Fitting a Nanobody to a Helical Surface of a DUF1844 Domain-Containing Protein

The surface to be covered belongs to a DUF1844 domain-containing protein from an unclassified Curtobacterium. It is built mostly from helices, with a short strand and a loop at its edges, and it mixes greasy patches with acidic and amide side chains. The binder is a nanobody, a single antibody domain that reaches its target mainly through three loops, CDR1, CDR2 and CDR3. Both chains are numbered sequentially from their first residue.

Target sequence: MTNITPAAAAARENARTNGGQFGEQQHAEASAGVVRPLPKPEDFHQDFADAVRDADRAANGDSNDDEHDALIDLNAAAEGYLEAHRRAGTLDLDSIVTGPNGQQQPSFHAALKRMVDRTEEVTGDDGSNDDEFDHLNNFKEVVRSHFDLPEDDED

Starting nanobody sequence: EVQLQASGGGLVQAGGSLRLSCAASGSISLSGNTAWYRQSPGKERELVAKSLEFYKVYADSVKGRFTISNDAAKNTVDLQMNSLKPEDTAVYYCNAVYTRYVRGRNKLFDVWGQGTQVTVSS

In the starting model, CDR2 lay over a greasy patch formed by the target's Phe108, Ala111, Met115 and Val142, and also reached the target's Asn138, Glu141, Ser145 and His146. CDR3 covered the target's Phe133 and Asn137 and approached the acidic Asp62, Asp130 and Asp134. CDR1 made no firm contact. All structures and effects described here were computed from models of the interface; none was measured in the laboratory.

1. The first mutant combined serine 31 to asparagine, in CDR1, with leucine 52 to isoleucine, in CDR2. Ser31 had no steady contact with the target, while Leu52 packed against the target's Glu141 and Val142. Following these two replacements, the binder–target complex was predicted to show improved binding, and the mutant became the current lead. Ile52 kept both of its neighbors and added the target's Asn138, while Asn31 still touched nothing steadily. Nearby, the binder's Phe54 now also met the target's Pro106 and Ala111, and its Lys56 packed on Gln105. Isoleucine probably suited the spot because it stayed greasy and similar in size, though the two replacements were not tested apart.

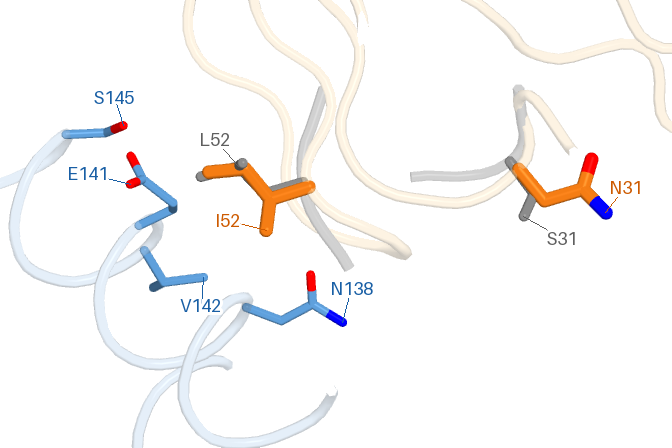
Close-up of leucine 52 to isoleucine and serine 31 to asparagine, with the old side chains in gray, the new ones in orange and the target's Asn138, Glu141, Val142 and Ser145 in blue. Dashes in these pictures mark polar contacts in a single prediction; the discussion ignores those that don't recur across predictions.

2. The next mutant carried lysine 50 to arginine, in CDR2. Lys50 formed a salt bridge with the target's Glu141. When binding to the target was assessed for this mutant, it was predicted to bind less strongly than the current lead, which therefore stayed in place. Arg50 only grazed Glu141 and Ser145, and the binder's Lys56 lost its packing on Gln105. Both side chains are positively charged, so the likelier problem was arginine's larger, differently shaped end group.

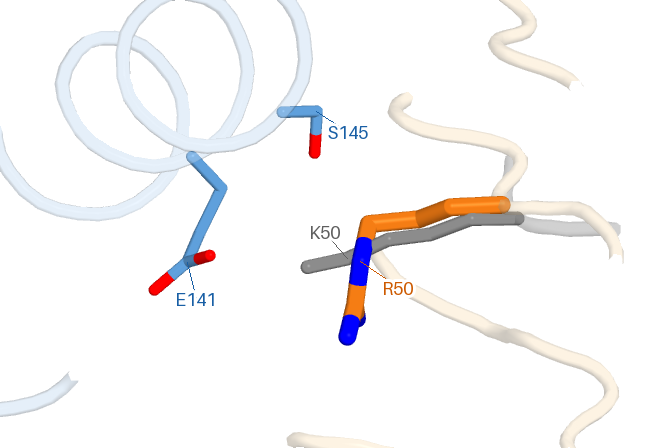
Close-up of lysine 50 to arginine beside the target's Glu141 and Ser145.

3. Three replacements came together here: tyrosine 55 to serine and lysine 56 to valine in CDR2, and leucine 108 to tyrosine in CDR3. Tyr55 packed among the target's Gln105, Phe108, Ala111 and Val142. Lys56 packed on Gln105 and hydrogen-bonded to it through its own backbone, and Leu108 rested on Phe133 and Asn137. The binding outlook for this mutant was strongly negative by prediction, and the lead was kept. The model gave no dependable placement for the mutant, so its new contacts cannot be described. Serine is far too small to fill tyrosine's place, which may have contributed, but the three effects cannot be separated.

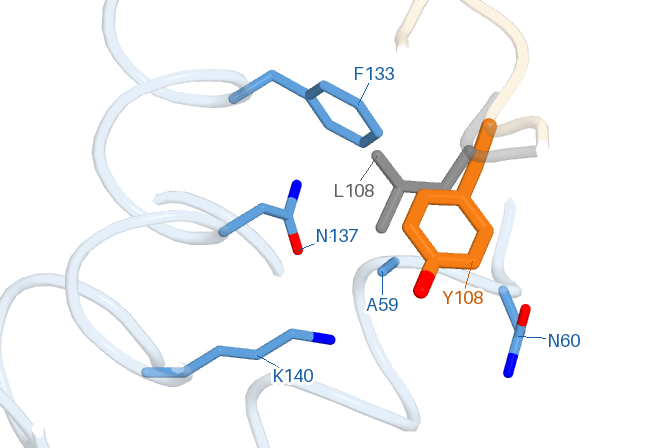
Close-up of leucine 108 to tyrosine, laid onto the earlier design's pose, near the target's Ala59, Asn60, Phe133, Asn137 and Lys140.

4. This mutant paired phenylalanine 54 to leucine, in CDR2, with threonine 99 to asparagine, in CDR3. Phe54 packed on the target's Pro106, Ala111, Arg114 and Met115; Thr99 packed on Phe133 and hydrogen-bonded to Asp134. The predicted affinity conferred by the pair trailed that of the current lead, which was retained. Leu54 held on to Pro106 alone, whereas Asn99 preserved both of threonine's contacts, and the binder's Tyr55 gained a hydrogen bond to His146. The contacts point to the smaller, non-aromatic leucine as the probable weakness, without proving it.

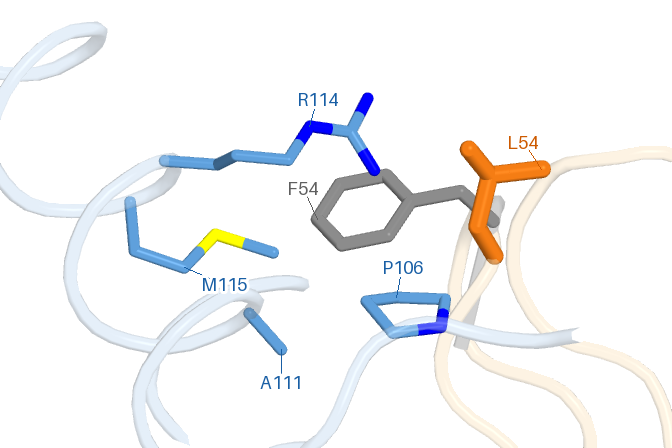
Close-up of phenylalanine 54 to leucine against the target's Pro106, Ala111, Arg114 and Met115.

5. Leucine 108 to lysine, in CDR3, was tried by itself. Leu108 packed on the target's Phe133 and Asn137. As a result of this replacement, affinity toward the target was predicted to be lost, and the lead did not change. Lys108 still lay against Phe133 but gave up Asn137, and it sat close to the target's Lys140. The binder's Lys107 also lost a hydrogen bond to the backbone of Gly61. Repulsion between two positive charges is a plausible cause.

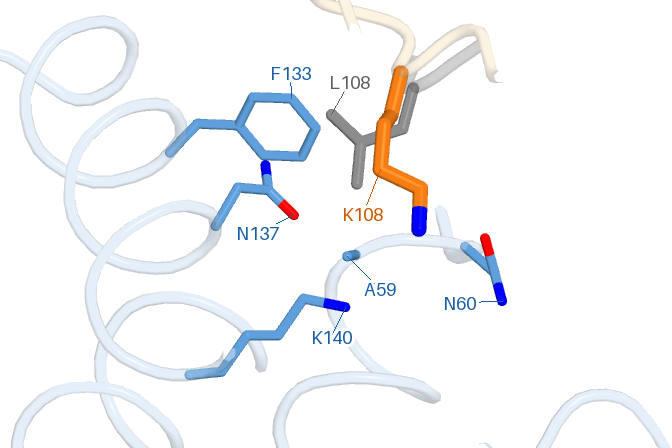
Close-up of leucine 108 to lysine near the target's Ala59, Asn60, Phe133, Asn137 and Lys140.

6. The next mutant joined asparagine 33 to phenylalanine, in CDR1, with phenylalanine 54 to proline and lysine 56 to histidine, both in CDR2. Asn33 made only fleeting contact with the target's Asn138 and Glu141. Phe54 covered Pro106, Ala111, Arg114 and Met115, and Lys56 packed on Gln105 and held it with a backbone hydrogen bond. Following these replacements, the complex was predicted to show severely impaired binding, so the lead remained. No reliable arrangement emerged from the model. Proline lacks phenylalanine's broad aromatic ring, a likely handicap at position 54, but the contribution of each replacement is unknown.

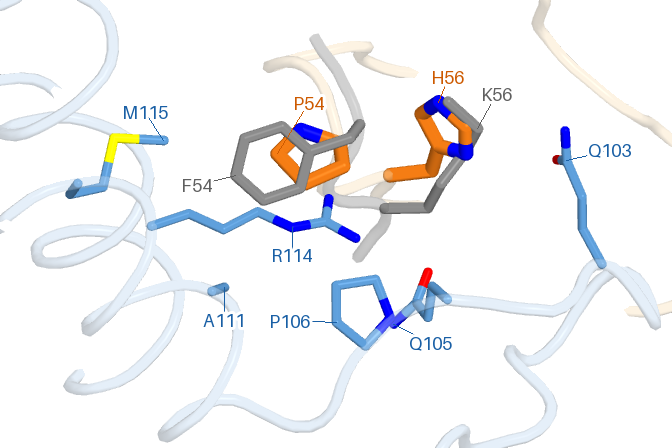
Close-up of phenylalanine 54 to proline and lysine 56 to histidine near the target's Gln103, Gln105, Pro106, Ala111, Arg114 and Met115.

7. Here phenylalanine 54 and tyrosine 55, in CDR2, both became leucine, and leucine 108, in CDR3, became asparagine. The two aromatic residues covered the target's Pro106, Ala111, Arg114 and Met115 (Phe54) and Gln105, Phe108, Ala111 and Val142 (Tyr55), while Leu108 packed on Phe133 and Asn137. Assessed for binding to the target, this mutant was predicted to bind far less strongly than the current lead, which was kept. Its position on the target could not be modelled with confidence. Removing two aromatic rings at once probably cost contact area, although the polar Asn108 may have added to the loss.

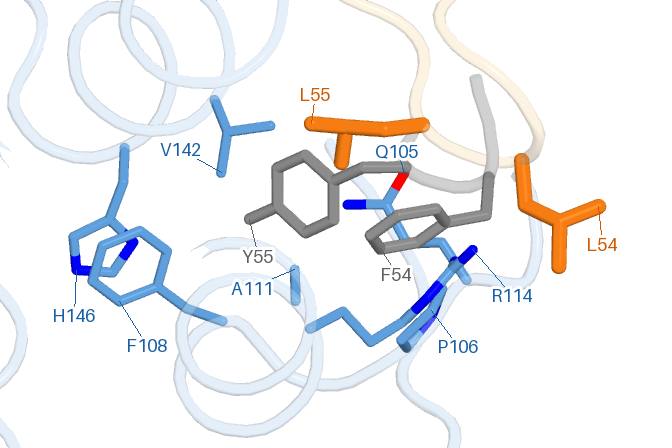
Close-up of tyrosine 55 to leucine and phenylalanine 54 to leucine near the target's Gln105, Pro106, Phe108, Ala111, Arg114, Val142 and His146.

8. Asparagine 33 to glutamine, in CDR1, was a single replacement. Asn33 made only slight contact with the target's Asn138 and Glu141. The binding outlook was positive by prediction, and this mutant became the current lead. The side chain of Gln33 hydrogen-bonded to the backbone of Asn137 and to Asn138, and it packed on Glu141. Glutamine carries the same amide group on a longer chain, which probably let it reach partners that asparagine could not.

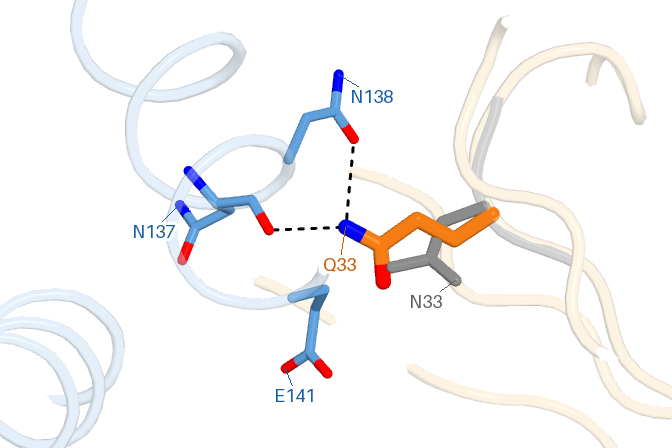
Close-up of asparagine 33 to glutamine near the target's Asn137, Asn138 and Glu141.

9. This mutant contained tyrosine 55 to methionine, in CDR2, with arginine 105 to threonine and leucine 108 to tyrosine, in CDR3. Tyr55 packed on the target's Gln105, Phe108, Ala111 and Val142. Arg105 packed on Asp62 and Ser63 and hydrogen-bonded to the backbone of Asp62 and to Asn64; Leu108 lay on Phe133 and Asn137. The predicted affinity conferred by the trio trailed far behind that of the current lead, which stayed. The model offered no trustworthy new contacts. Threonine is short and uncharged, so it probably could not replace arginine beside an acidic residue, but blame cannot be divided among the three.

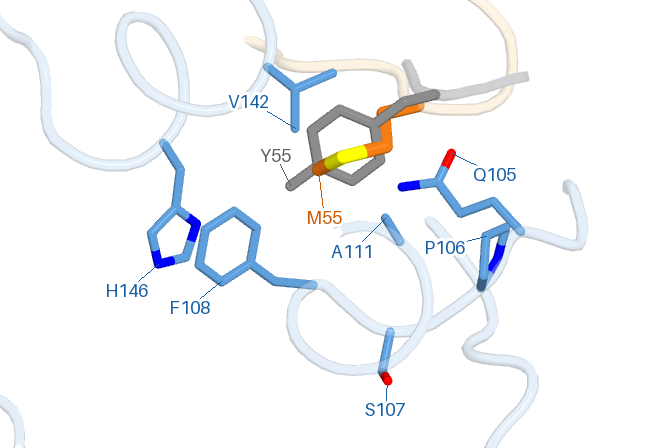
Close-up of tyrosine 55 to methionine near the target's Gln105, Pro106, Ser107, Phe108, Ala111, Val142 and His146.

10. Glutamine 33 to tryptophan, in CDR1, was joined by tyrosine 55 to leucine, in CDR2, and threonine 99 to tyrosine, in CDR3. Gln33 held the target's Asn138 and the backbone of Asn137 and packed on Glu141. Tyr55 filled the patch around Gln105, Phe108, Ala111 and Val142, and Thr99 packed on Phe133 and hydrogen-bonded to Asp134. As a result of these replacements, much affinity toward the target was predicted to be lost, and the lead stood. Trp33 kept only Glu141, Leu55 had just weak contact with Gln105, Pro106 and Val142, and Tyr99 packed on Phe133 and Asn137 without the bond to Asp134. New contacts from the binder's Tyr58 and Lys63 to Pro100, and from Tyr58 to Gln103, evidently did not compensate. Tryptophan cannot supply glutamine's amide, one likely part of a shared loss.

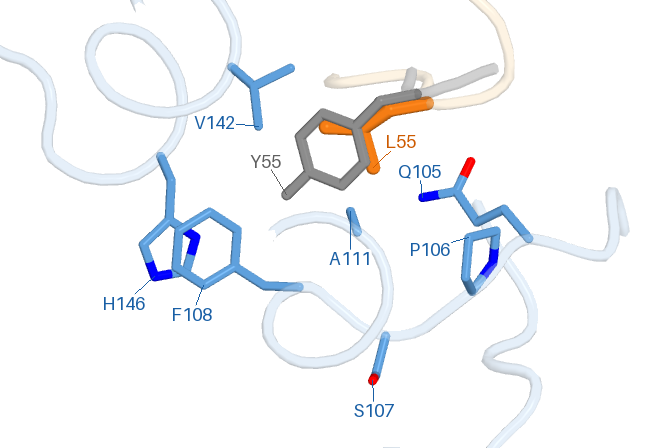
Close-up of tyrosine 55 to leucine near the target's Gln105, Pro106, Ser107, Phe108, Ala111, Val142 and His146.

11. Glutamate 53 to leucine, in CDR2, was tested alone. Glu53 packed on the target's Asn138 and hydrogen-bonded to it. Following this replacement, the complex was predicted to show essentially unchanged binding, and the lead was not replaced. Leu53 still packed on Asn138 but lost the hydrogen bond. The retained packing may have offset that loss.

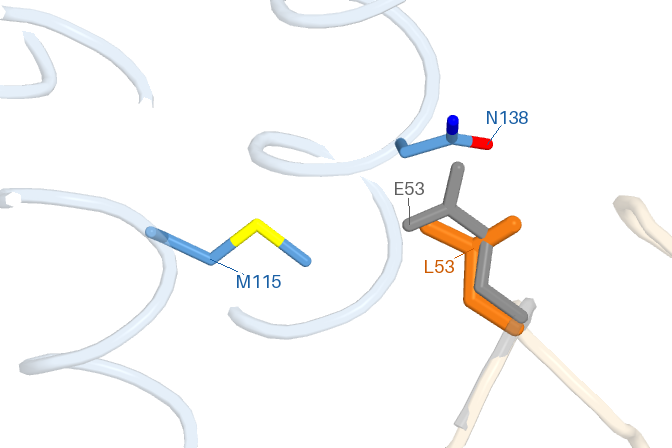
Close-up of glutamate 53 to leucine near the target's Met115 and Asn138.

12. Isoleucine 52 to asparagine and lysine 56 to histidine, in CDR2, were combined with leucine 108 to tyrosine, in CDR3. Ile52 packed on the target's Asn138, Glu141 and Val142; Lys56 packed on Gln105 and hydrogen-bonded to it through its backbone; Leu108 covered Phe133 and Asn137. Judged on binding to the target, the mutant was predicted to be far weaker than the current lead, which was retained. No dependable pose was available to show why. Polar asparagine is a poor substitute for isoleucine beside Val142, which may be part of the answer.

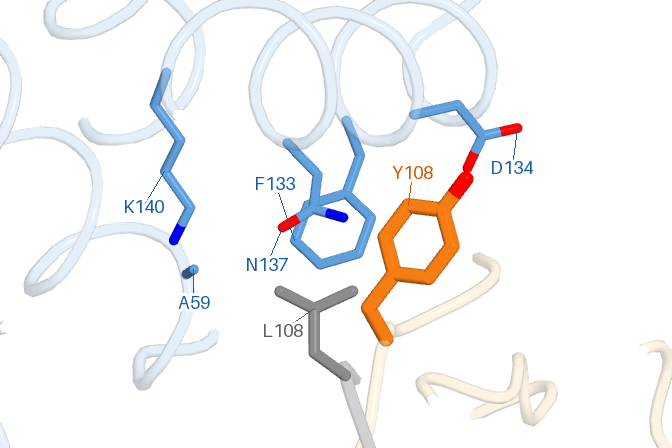
Close-up of leucine 108 to tyrosine near the target's Ala59, Phe133, Asp134, Asn137 and Lys140.

13. This mutant brought together glycine 32 to isoleucine, in CDR1, with glutamate 53 to leucine and lysine 56 to serine, in CDR2. Gly32 had no steady contact, Glu53 packed on and hydrogen-bonded to the target's Asn138, and Lys56 packed on Gln105 while its backbone hydrogen-bonded there. The binding outlook was positive by prediction, and the mutant became the current lead. Ile32 packed on Asp134 and Asn137, and its backbone hydrogen-bonded to Asn138, as did that of Asn31. Leu53 kept its packing on Asn138, and Ser56 kept the backbone bond to Gln105. Lys50 gained a hydrogen bond to Ser145 and Tyr55 one to His146, while Gln33 lost both of its hydrogen bonds and Tyr55 its packing on Gln105. Because leucine 53 alone had been neutral, the gain probably came from isoleucine 32, serine 56 or the combination; isoleucine offers a side chain where glycine had none.

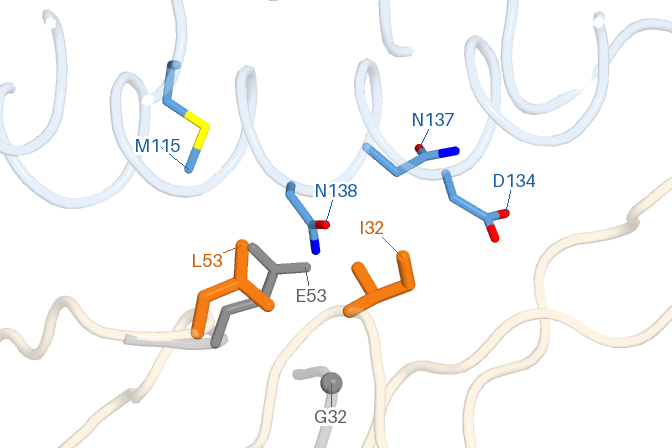
Close-up of glutamate 53 to leucine and glycine 32 to isoleucine near the target's Met115, Asp134, Asn137 and Asn138.

14. Tyrosine 55 to glutamate and valine 57 to tyrosine were both placed in CDR2. Tyr55 packed on the target's Phe108, Ala111 and Val142 and hydrogen-bonded to His146; Val57 packed on Ser145. The predicted affinity conferred by the pair fell far short of that of the current lead, which was kept. The model could not place the mutant convincingly. A charged glutamate is likely to be unwelcome in that greasy patch, though the bulkier Tyr57 may also have interfered.

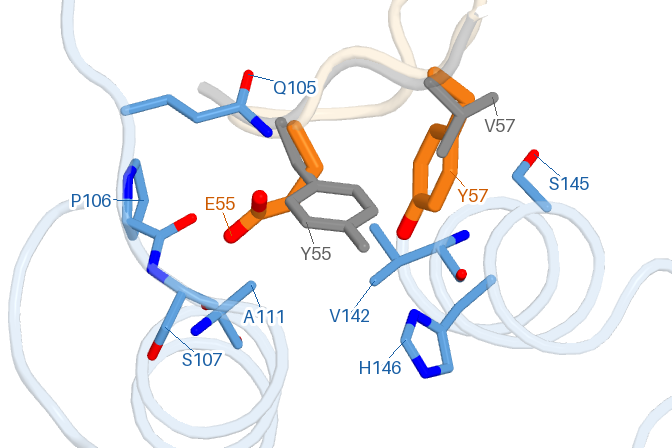
Close-up of tyrosine 55 to glutamate and valine 57 to tyrosine, laid onto the earlier design's pose, near the target's Gln105, Pro106, Ser107, Ala111, Val142, Ser145 and His146.

15. Threonine 99 to methionine and arginine 105 to glycine were both in CDR3. Thr99 packed on the target's Phe133 and Asp134 and hydrogen-bonded to Asp134. Arg105 packed on Asp62, hydrogen-bonded to its backbone and to Asn64, and formed a salt bridge with Glu67. As a result of these replacements, affinity toward the target was predicted to be lost to a large degree, and the lead was unchanged. No credible set of new contacts was obtained. Glycine has no side chain with which to replace arginine's charge and hydrogen bonds, a probable but not isolated cause.

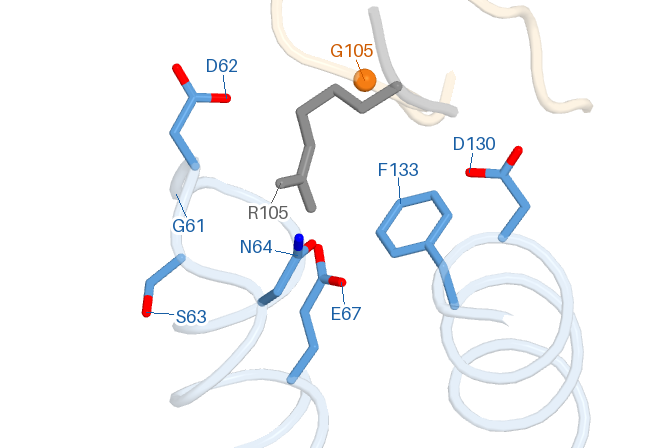
Close-up of arginine 105 to glycine near the target's Gly61, Asp62, Ser63, Asn64, Glu67, Asp130 and Phe133.

The best design overall was the mutant from paragraph 13, predicted to bind far better than the starting nanobody. It carried asparagine 31, isoleucine 32, glutamine 33, isoleucine 52, leucine 53 and serine 56.

Final nanobody sequence: EVQLQASGGGLVQAGGSLRLSCAASGSISLNIQTAWYRQSPGKERELVAKSILFYSVYADSVKGRFTISNDAAKNTVDLQMNSLKPEDTAVYYCNAVYTRYVRGRNKLFDVWGQGTQVTVSS

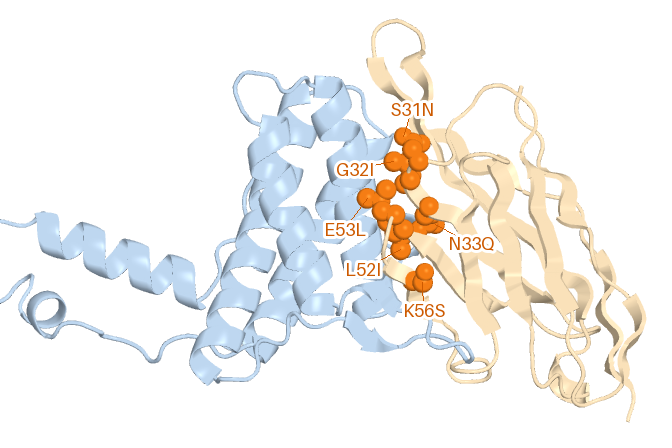
The whole final complex, with the target in pale blue, the binder in pale orange and the side chains that differ from the start shown as orange spheres.

What this target wants from a binder, as far as the predictions go, is a greasy, aromatic CDR2 center framed by well-placed polar groups. They favor phenylalanine at 54, over the target's Pro106, Ala111, Arg114 and Met115, and tyrosine at 55, over Phe108, Ala111 and Val142. Every mutant that altered either residue fared worse, though always with other replacements present. Isoleucine suits position 52, and asparagine there appeared only in a failing combination.

Lysine is favored over arginine at 50, a comparison made in isolation; its modelled partner was Glu141 at first and Ser145 in the final design. At 33, glutamine beat asparagine on its own, while phenylalanine and tryptophan appeared only in much weaker combinations. Isoleucine at 32 and serine at 56 are promising but untested alone, and position 53 tolerates either glutamate or leucine.

In CDR3, leucine at 108 should stay greasy: lysine alone weakened predicted binding, and tyrosine and asparagine occurred only in failing groups. Arginine at 105 suits the acidic, polar edge around Asp62, Asn64 and Glu67, and threonine at 99 suits Phe133 and Asp134, although their replacements were never isolated. The predictions therefore advise against shrinking or charging the aromatic center, placing positive charge near the target's Lys140, or giving up the arginine at the acidic edge.